Target: Asp23/Gls24 family envelope stress response protein from Rubrobacteraceae, possibly one domain of it.

Target sequence: MAGELLQLARAASRAALAVEGVAALGTGRFAEAATYEGGEKVTGVVVKDGEVEVHVILSYPLPKPVPQIAGEVAERVSSDTGGRRATVVVEDLEVER

Starting antibody Fv, numbered sequentially along each chain: VH: EVQLVQSGAEVKKPGESLRISCKGSGYSTIYRFMEWVRQMPGKGLEWMGDILPIVDDTNYSPSFQGHVTISADKSISTAYLQWSSLKASDTAMYYCARASHLAPTAMGYWGQGTLVTVSS VL: DIVMTQTPLSLPVTPGEPASISCKSSQSLLRGSGGNNYLTWYLQKPGQSPQLLIYWASKRASGVPDRFSGSGSGTDFTLKISRVEAEDVGVYYCQNSTGYSRTFGQGTKLEIK

Structure prediction before any mutation:
């Protein structure tokens, strides 16, 4: 049974990966971007103090401008996490193979 | 090229267990929604549920919640659909499908289907 | 749970004539400040797996001929074929693609009369 923290992190991951142009989740520069609970881990999401930080890798070529993609991610993540403030960190671009 | 290859046709008896598989290609498969769709003989498409493999998160149609288990093994880019106890009414074609990153909630890739026949 | 209702369920068409299929959802499929409509159309040709035709209500998938077009917003959507060809025979499905529930319409069987 997942706790609230892990449920939020999974909801944020699902929301981000539903947005056009998001190719993957990022880990942070030093692999620090993750949420931990009960021996389980969700990479790419940091849940803290009423907000959610999501790290994404965007697809190349971009289907639309980076700010628009990031705004859509933040909007969906906030909606799916009970209205929490969402911060989106764009780590890289990736060519889909 | 993205391909989804499903396991072969199954003939089973009521009460038996079964797991069918859907193997995807490419790294991005684990970051894409994959779903299972039932099509009973002569009937339309029914959404059963989806999985996002990278976070092992599943979402079920209310009609299928508790009746099947959807899972994935992301190390081999494979999704599974599983029954613990089959019924004759489970006789159907089962499709898996995967979204692309550019159309992330629309299923751009479909497996060939797995026919499951459950009869006495 | 979002109910998707297609009309008609059966659509006989003379080759070269237009065809139109309606899909209505029980709740709005409009999502986000960008106003995207999360409605997807598929075709299942006889004996084949479904194939993607239209996503986001109006965007054609790769390789789909421009005689196929989608329109609509909110709860009311339409798929049009400007000139039906023999290879267009099959069952057309709409699907809620908002990402929270992915229910299908009942299907519209398109046949050449």
């Amino acid at each position: 049974m997942a706790g609230e923290l892990l449920q939020l992190a999974r909801a944020a991951s699902r929301a981000a990966l539903a947005v056009e142009g998001v190719a993957a989740l990022g880990t942070g520069r030093f692999a620090e971007a993750a949420t931990y609970e009960g021996g389980e881990k969700v990479t790419g999401v940091v849940v803290k103090d009423g907000e959610v930080e999501v790290h994404v890798i965007l697809s190349y070529p971009l289907p639309k401008p980076v700010p628009q993609i990031a705004g859509e991610v933040a909007e969906r993540v906030s909606s799916d996490t009970g209205g929490r403030r969402a911060t989106v960190v764009v780590e890289d671009l990736e060519v889909e193979r | 090229e993205v391909q989804l290859v499903q396991s072969g046709a199954e003939v089973k008896k009521p009460g038996e267990s079964l797991r069918i598989s859907c193997k995807g290609s490419g790294y991005s498969t684990i970051y894409r929604f994959m779903e299972w769709v039932r099509q009973m003989p002569g009937k339309g498409l029914e959404w059963m549920g989806d999985i996002l493999p990278i976070v092992d998160d599943t979402n079920y149609s209310p009609s299928f919640q508790g009746h099947v288990t959807i899972s994935a093994d992301k190390s081999i880019s494979t999704a599974y659909l599983q029954w613990s106890s089959l019924k004759a009414s489970d006789t159907a074609m089962y499709y898996c499908a995967r979204a692309s990153h550019l159309a992330p909630t629309a299923m751009g890739y479909w497996g060939q289907g797995t026919l499951v026949t459950v009869s006495s | 749970d979002i109910v998707m209702t297609q009309t008609p369920l059966s659509l006989p068409v003379t080759p070269g004539e237009p065809a139109s299929i309606s899909c209505k959802s029980s709740q709005s499929l409009l999502r986000g400040s960008g106003g995207n409509n999360y409605l997807t159309w598929y075709l299942q040709k006889p004996g084949q797996s479904p194939q993607l035709l239209i996503y986001w209500a109006s965007k054609r998938a790769s390789g789909v001929p421009d005689r196929f077009s989608g329109s609509g917003s909110g709860t009311d959507f339409t798929l049009k074929i400007s000139r039906v060809e023999a290879e267009d025979v099959g069952v057309y499905y709409c699907q809620n693609s908002t990402g929270y529930s992915r229910t299908f319409g009942q299907g519209t069987k398109l046949e050449i009369k």

All structures and binding outcomes are predictions from modeled complexes, not measurements.

## Variant 1

The predicted effect of VH R32L+L52D + VL G32F+T98K on binding, judged against the starting baseline, is a large reduction. In the baseline, VH R32 in CDR-H1 hydrogen-bonds to the backbone of target V22 and A23, and VH L52 in CDR-H2 rests against target R14 and L17. Leucine cannot supply those bonds, and aspartate puts charge beside a hydrophobic residue. Either could matter, but the variant has no reliable placement on the target, so its contacts cannot be read.

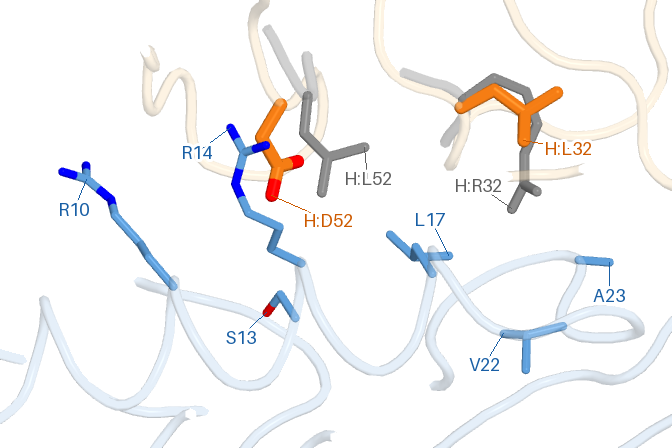
VH L52D and R32L, laid onto the baseline pose near target R14, L17, V22 and A23, with old side chains gray, new ones orange and target residues blue. The close-ups each come from a single predicted structure, whose polar contacts are dashed; some don't hold up in repeat predictions, and the text doesn't count them.

## Variant 2

In the VH Y27L+Y31S+R32K + VL G32P variant, the modeled hold on the target is weaker. VH S31 still touches target A24 but lacks the tyrosine's reach to L17 and L25. VH K32 bonds to the target backbone at A23 but no longer at V22, suggesting that lysine only partly substitutes for arginine's branched donor group. VH L27 gains a contact with target R97, while VL P32 makes no stable contact.

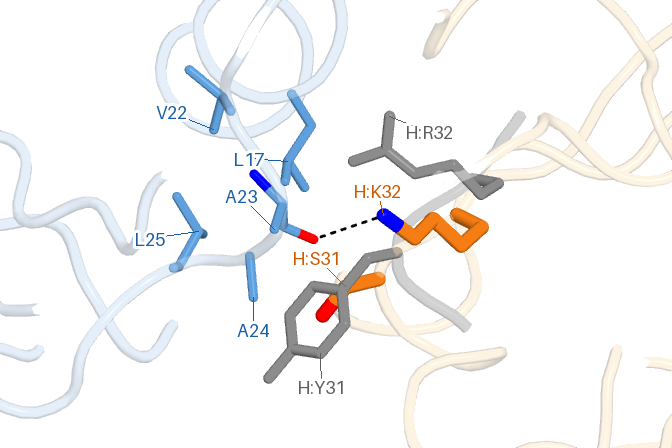
VH Y31S and R32K near target L17 and V22 to L25.

## Variant 3

Introduced into the binder, VH V55D+D56S gives a predicted affinity that is greatly improved. VH V55 lay against target R10 and S13 on a helix. VH D55 instead meets the target strand at K41, V42 and T43, hydrogen-bonding to both the backbone and side chain of T43. VH S56 only grazes target R10, but VH D57 gains a salt bridge to it. The carboxylate's fit to the strand is a plausible cause, although neither replacement is tested alone. Both enter the baseline.

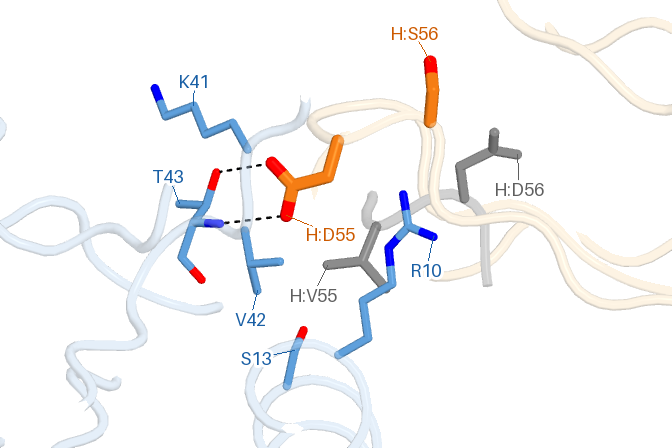
VH V55D and D56S with target R10, S13 and K41 to T43.

## Variant 4

For the binder in complex with the target, VH Y109V + VL G99H is predicted to be roughly affinity-neutral. VL H99 in CDR-L3 lies against target R14, A15 and A18 and hydrogen-bonds to D80, where glycine offered little. VH V109 gives up the tyrosine's contact with target E96. Gain and loss may cancel, and the baseline is unchanged.

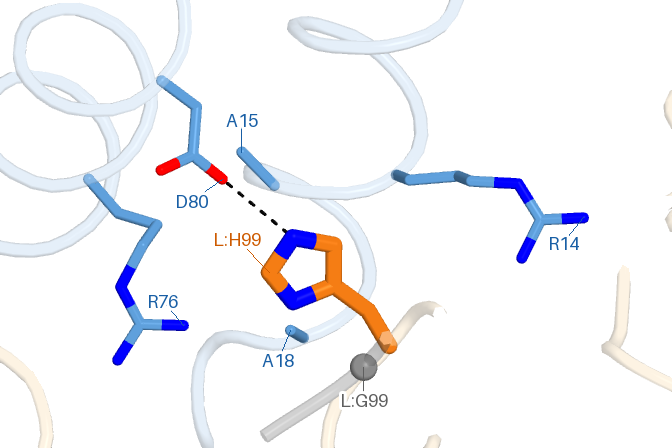
VL G99H among target R14, A15, A18 and D80.

## Variant 5

VH H101P + VL Y100F+R102Y appears to improve predicted binding. In CDR-H3, VH P101 gives up the histidine's hydrogen bonds around target S59, Y60 and E96, keeps contact with A23 and forms a backbone hydrogen bond with G21. VL F100 trades a hydrogen bond to target D80 for packing against A11, R14 and D80. Neither residue at VL 102 holds a stable contact. Backbone pairing and aromatic packing may outweigh the lost polar contacts. All three replacements are carried forward.

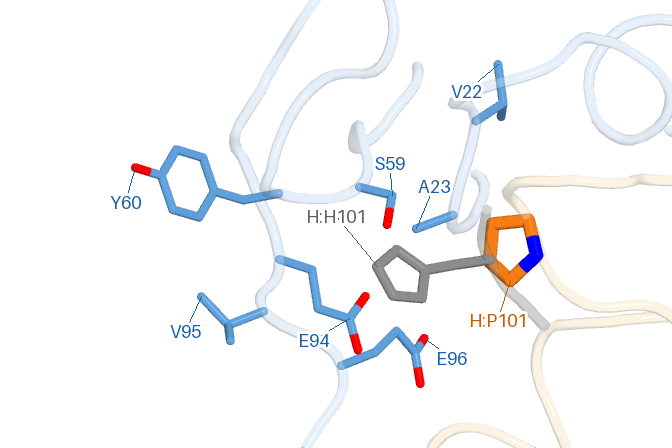
VH H101P near target A23, S59, Y60 and E96.

## Variant 6

With VL R31G+T98S, the binder is expected to bind about as strongly as the baseline. VL R31 only brushed target R76, and VL S98 preserves the threonine's hydrogen bond to R76, which comes from the binder's backbone. Neither side chain seems essential in this setting, and the baseline stays.

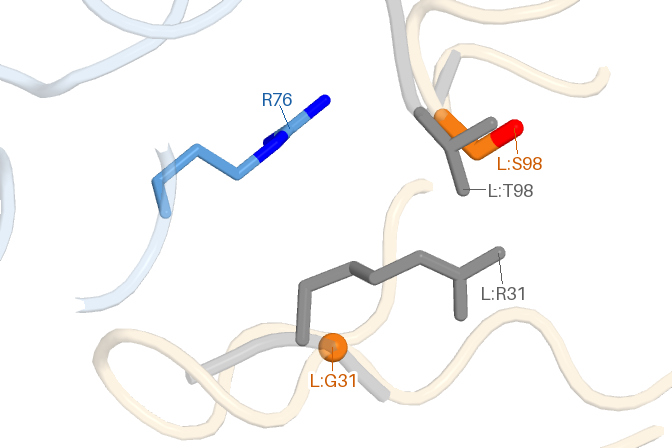
VL T98S and R31G beside target R76.

## Variant 7

The computed effect of VH D55T+P101H + VL T98L+F100Y on binding is a large reduction. VH T55 loses the hydrogen bonds to target T43 and only skims the strand. VL Y100 retains packing on target D80 but not A11 or R14. VH H101 regains bonds to target S59 and E96 while keeping the one to G21, and VL L98 keeps its backbone bond to target R76. The losses at VH 55 and VL 100 are therefore the likelier causes.

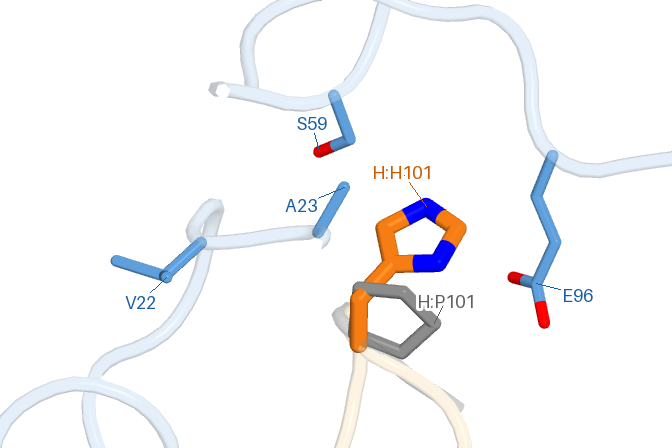
VH P101H with target A23, S59 and E96.

## Variant 8

In the VH N59S+P104D + VL S33L variant, the predicted hold on the target is much weaker. VH D104 keeps the proline's contacts with target A18 to E20 and adds backbone-directed hydrogen bonds, but places a negative charge beside E20. VH P101 loses its bond to target G21, and VL L33 loses the serine's bonds to target E75. These costs may exceed the gains, which include a hydrogen bond from VH S59 to target R14.

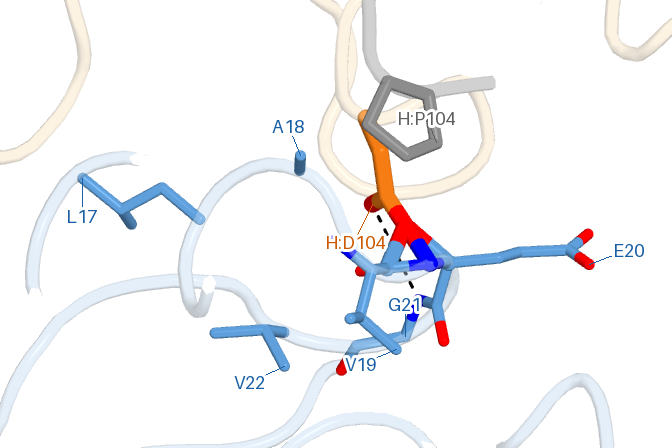
VH P104D against target A18 to G21.

## Variant 9

VH D55T + VL F100R gives a modeled affinity that is severely compromised. VH T55 touches only target V42, again without bonding to T43. VL R100 abandons the phenylalanine's packing and scarcely reaches target D80, despite their opposite charges. A new salt bridge from VL R31 to target D80 apparently cannot compensate.

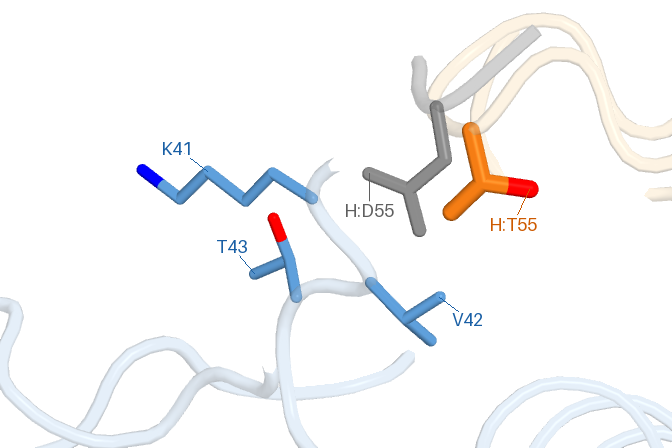
VH D55T beside target K41, V42 and T43.

## Variant 10

VH L102R + VL S33A+N36K+G99D is predicted to be an affinity-enhancing change. VH L102 rested on target P63, whereas VH R102 forms a salt bridge with target E96 and hydrogen-bonds to the P61 backbone. In CDR-L1, VL K36 turns an idle position into a salt bridge with target E20, although it lies near the like-charged K64. VL A33 keeps the backbone bond to target E75, and VL D99 loses glycine's bond to target R14. Pairing with the two glutamates probably explains the gain. All four replacements join the baseline.

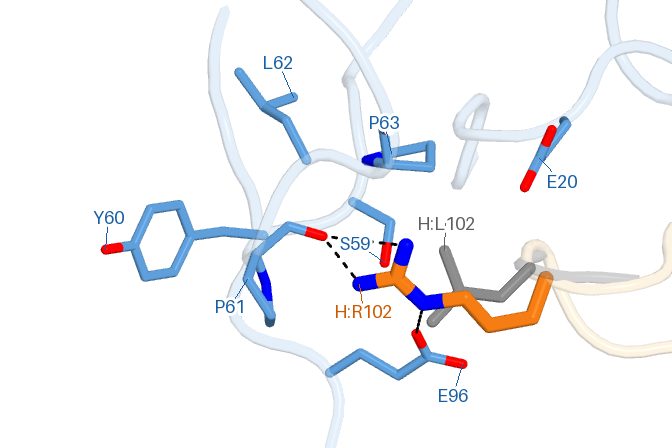
VH L102R near target P61, P63 and E96.

## Variant 11

VH D55E + VL F100L appears to impair predicted binding sharply. VH E55 retains the hydrogen bonds to target T43 but loses contact with K41. VL F100, which now lies on target R14 and A18, becomes a leucine that reaches only R14. VH R32 also loses its bond to target A23. These modest shifts do not fully explain so large a drop.

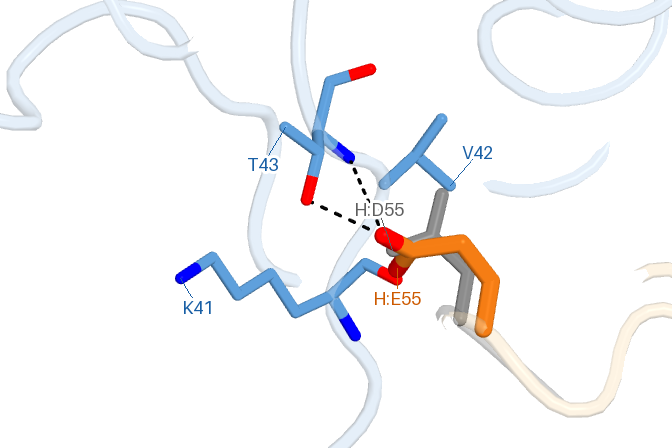
VH D55E with target K41, V42 and T43.

## Variant 12

With VH Y27N+D57P + VL F100L, the binder is expected to bind more weakly than the baseline. VH P57 still touches target R10 but cannot keep the salt bridge, VH N27 loses a marginal contact, and VL L100 again misses target A18. The drop is smaller than in variant 11, which shares VL F100L. This suggests that VH D55E is costly there, and that side-chain length matters as well as charge.

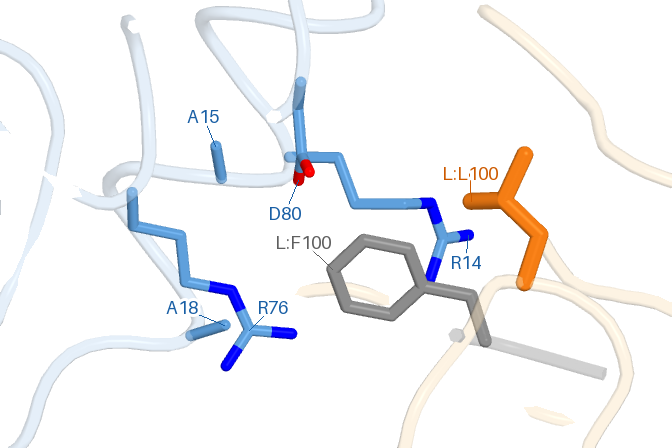
VL F100L near target R14 and A18.

## Variant 13

The modeled effect of VH E35Q+L52S + VL F100W on binding is a reduction. VL W100 preserves packing on target R14 and A18, and VH Q35 loses only a faint contact with R14. The clearest change is that VH S52 no longer covers target L17, so lost hydrophobic packing is a reasonable explanation.

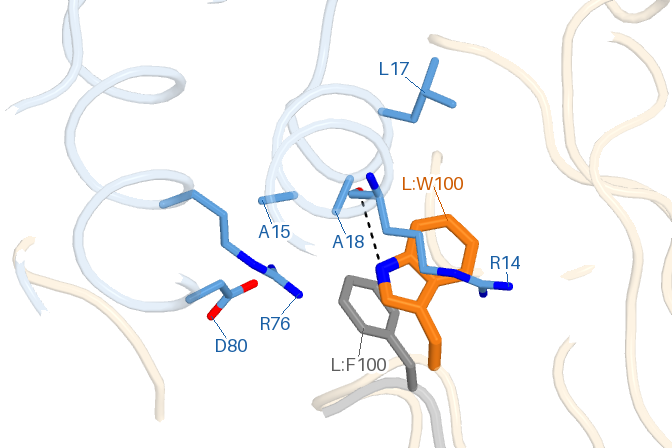
VL F100W near target R14, L17 and A18.

## Variant 14

In the VH Y27H+R32I + VL K36D variant, the computed hold on the target is much weaker. VH R32 bonds to the baseline target's backbone at L17, V22 and A23, and isoleucine has no side-chain donor to do the same. VL D36 gives up the salt bridge to target E20, whose charge it now shares. VH 27 remains peripheral, so the other two replacements probably account for the loss.

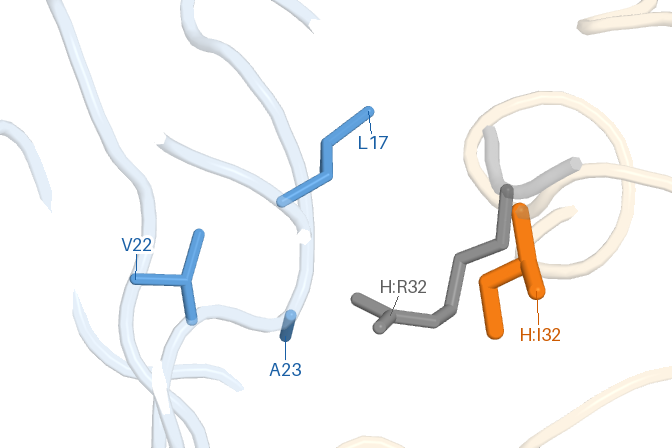
VH R32I facing target L17, V22 and A23.

## Variant 15

VH P101G+R102T + VL K36N+F100Y gives a predicted affinity that is compromised. VH G101 keeps the backbone bond to target G21 but loses the proline's packing on V22, A23, S59 and E96. VH T102 and VL N36 forfeit the salt bridges to target E96 and E20, and VL Y100 misses target A18. The cost cannot be divided among them.

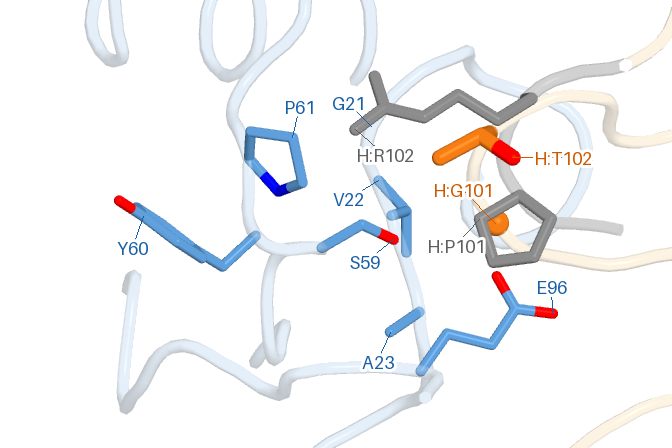
VH P101G and R102T near target G21 to A23, S59, P61 and E96.

## Variant 16

VH R32E+R102K is predicted to be a strongly affinity-reducing change. VH K102 keeps the salt bridge to target E96 but not the bond to P61. VH E32 loses its bonds to the target backbone, as expected for a carboxylate that cannot donate to carbonyl oxygens. Since variant 15 loses more contacts at VH 102 with a smaller penalty, VH R32E is the likelier main cause.

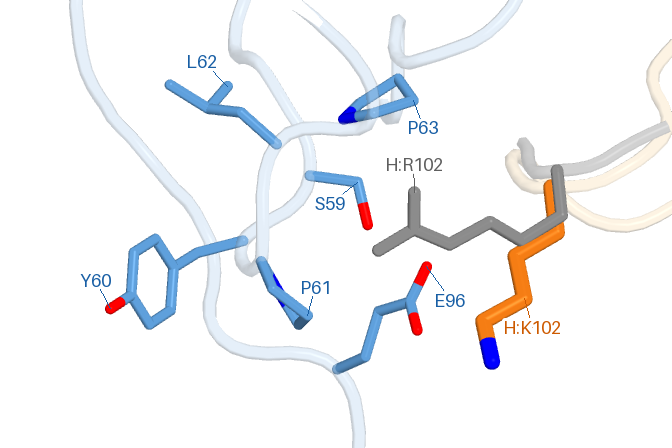
VH R102K with target P61 and E96.

## Variant 17

VH I54L+D55L+S100N+R102N appears to impair modeled binding severely. VH I54 and S100 made only slight contacts, but the other replacements remove the carboxylate that engages target T43 and the positive charge that pairs with target E96. No dependable pose emerges, so this explanation rests on the baseline's contacts alone.

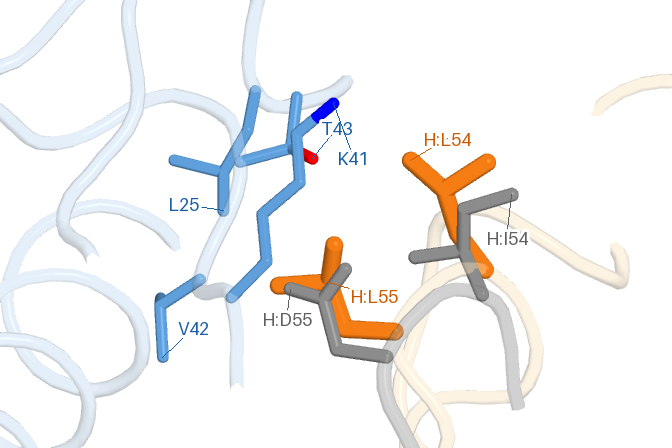
VH D55L and I54L near target L25 and K41 to T43.

## Variant 18

With VH R32S+D50Q+L52D, the binder is expected to bind far more weakly than the baseline. VH S32 no longer reaches the target backbone, and VH D52 loses the packing on target L17. VH Q50 reduces a salt bridge with target R14 to a hydrogen bond. VH D57 picks up a salt bridge to R14, apparently without offsetting these losses.

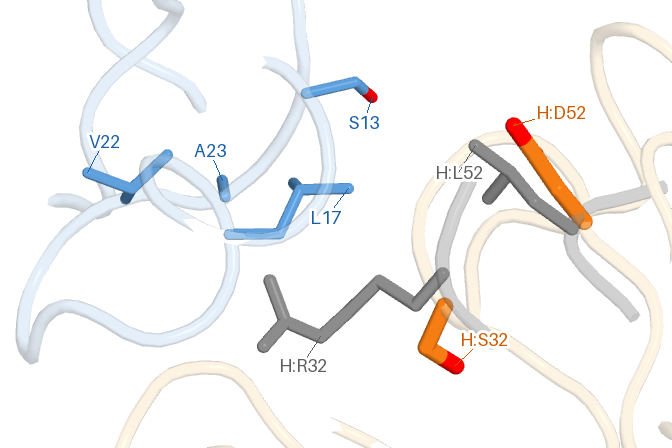
VH R32S and L52D near target S13, L17, V22 and A23.

## Final design and target preferences

The best design is variant 10, which carries VH V55D+D56S+H101P+L102R + VL S33A+N36K+G99D+Y100F+R102Y. Its interface is modeled with confidence, and its predicted binding is far stronger than that of the starting Fv.

Final sequence: VH: EVQLVQSGAEVKKPGESLRISCKGSGYSTIYRFMEWVRQMPGKGLEWMGDILPIDSDTNYSPSFQGHVTISADKSISTAYLQWSSLKASDTAMYYCARASPRAPTAMGYWGQGTLVTVSS VL: DIVMTQTPLSLPVTPGEPASISCKSSQSLLRGAGGKNYLTWYLQKPGQSPQLLIYWASKRASGVPDRFSGSGSGTDFTLKISRVEAEDVGVYYCQNSTDFSYTFGQGTKLEIK

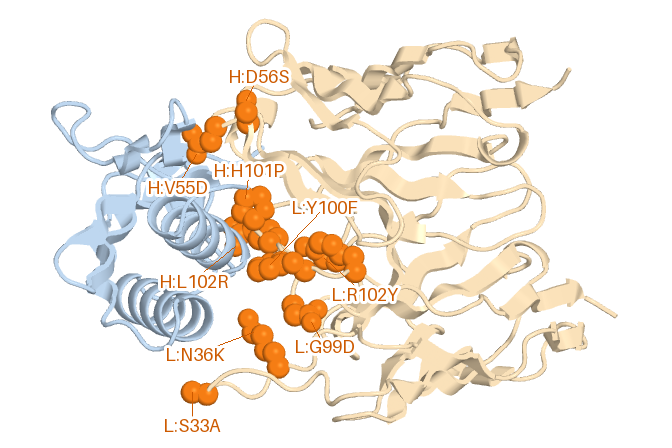
The final complex, with the target pale blue, the binder pale orange and side chains that differ from the start as orange spheres.

The predictions favor arginine at VH 32, donating to the target backbone at L17, V22 and A23, and aspartate at VH 55, meeting the strand at T43. Every variant that replaces either residue has weaker predicted binding, even with the charge preserved, although each also carries other replacements.

Around these anchors, the models favor acidic residues at VH 50 and 57 for target R14 and R10, and basic residues at VH 102 and VL 36 for target E96 and E20. They favor hydrophobic cover for the target's R14 to A18 helical surface from VH F33, VH L52 and VL F100, with VH P101 and P104 against the adjoining loop. They disfavor small polar or charged residues at VH 52, a negative charge beside target E20, and exchanging VL F100 for arginine, leucine or tyrosine. Added contacts alone do not guarantee a predicted gain, particularly when an anchor is lost to make them.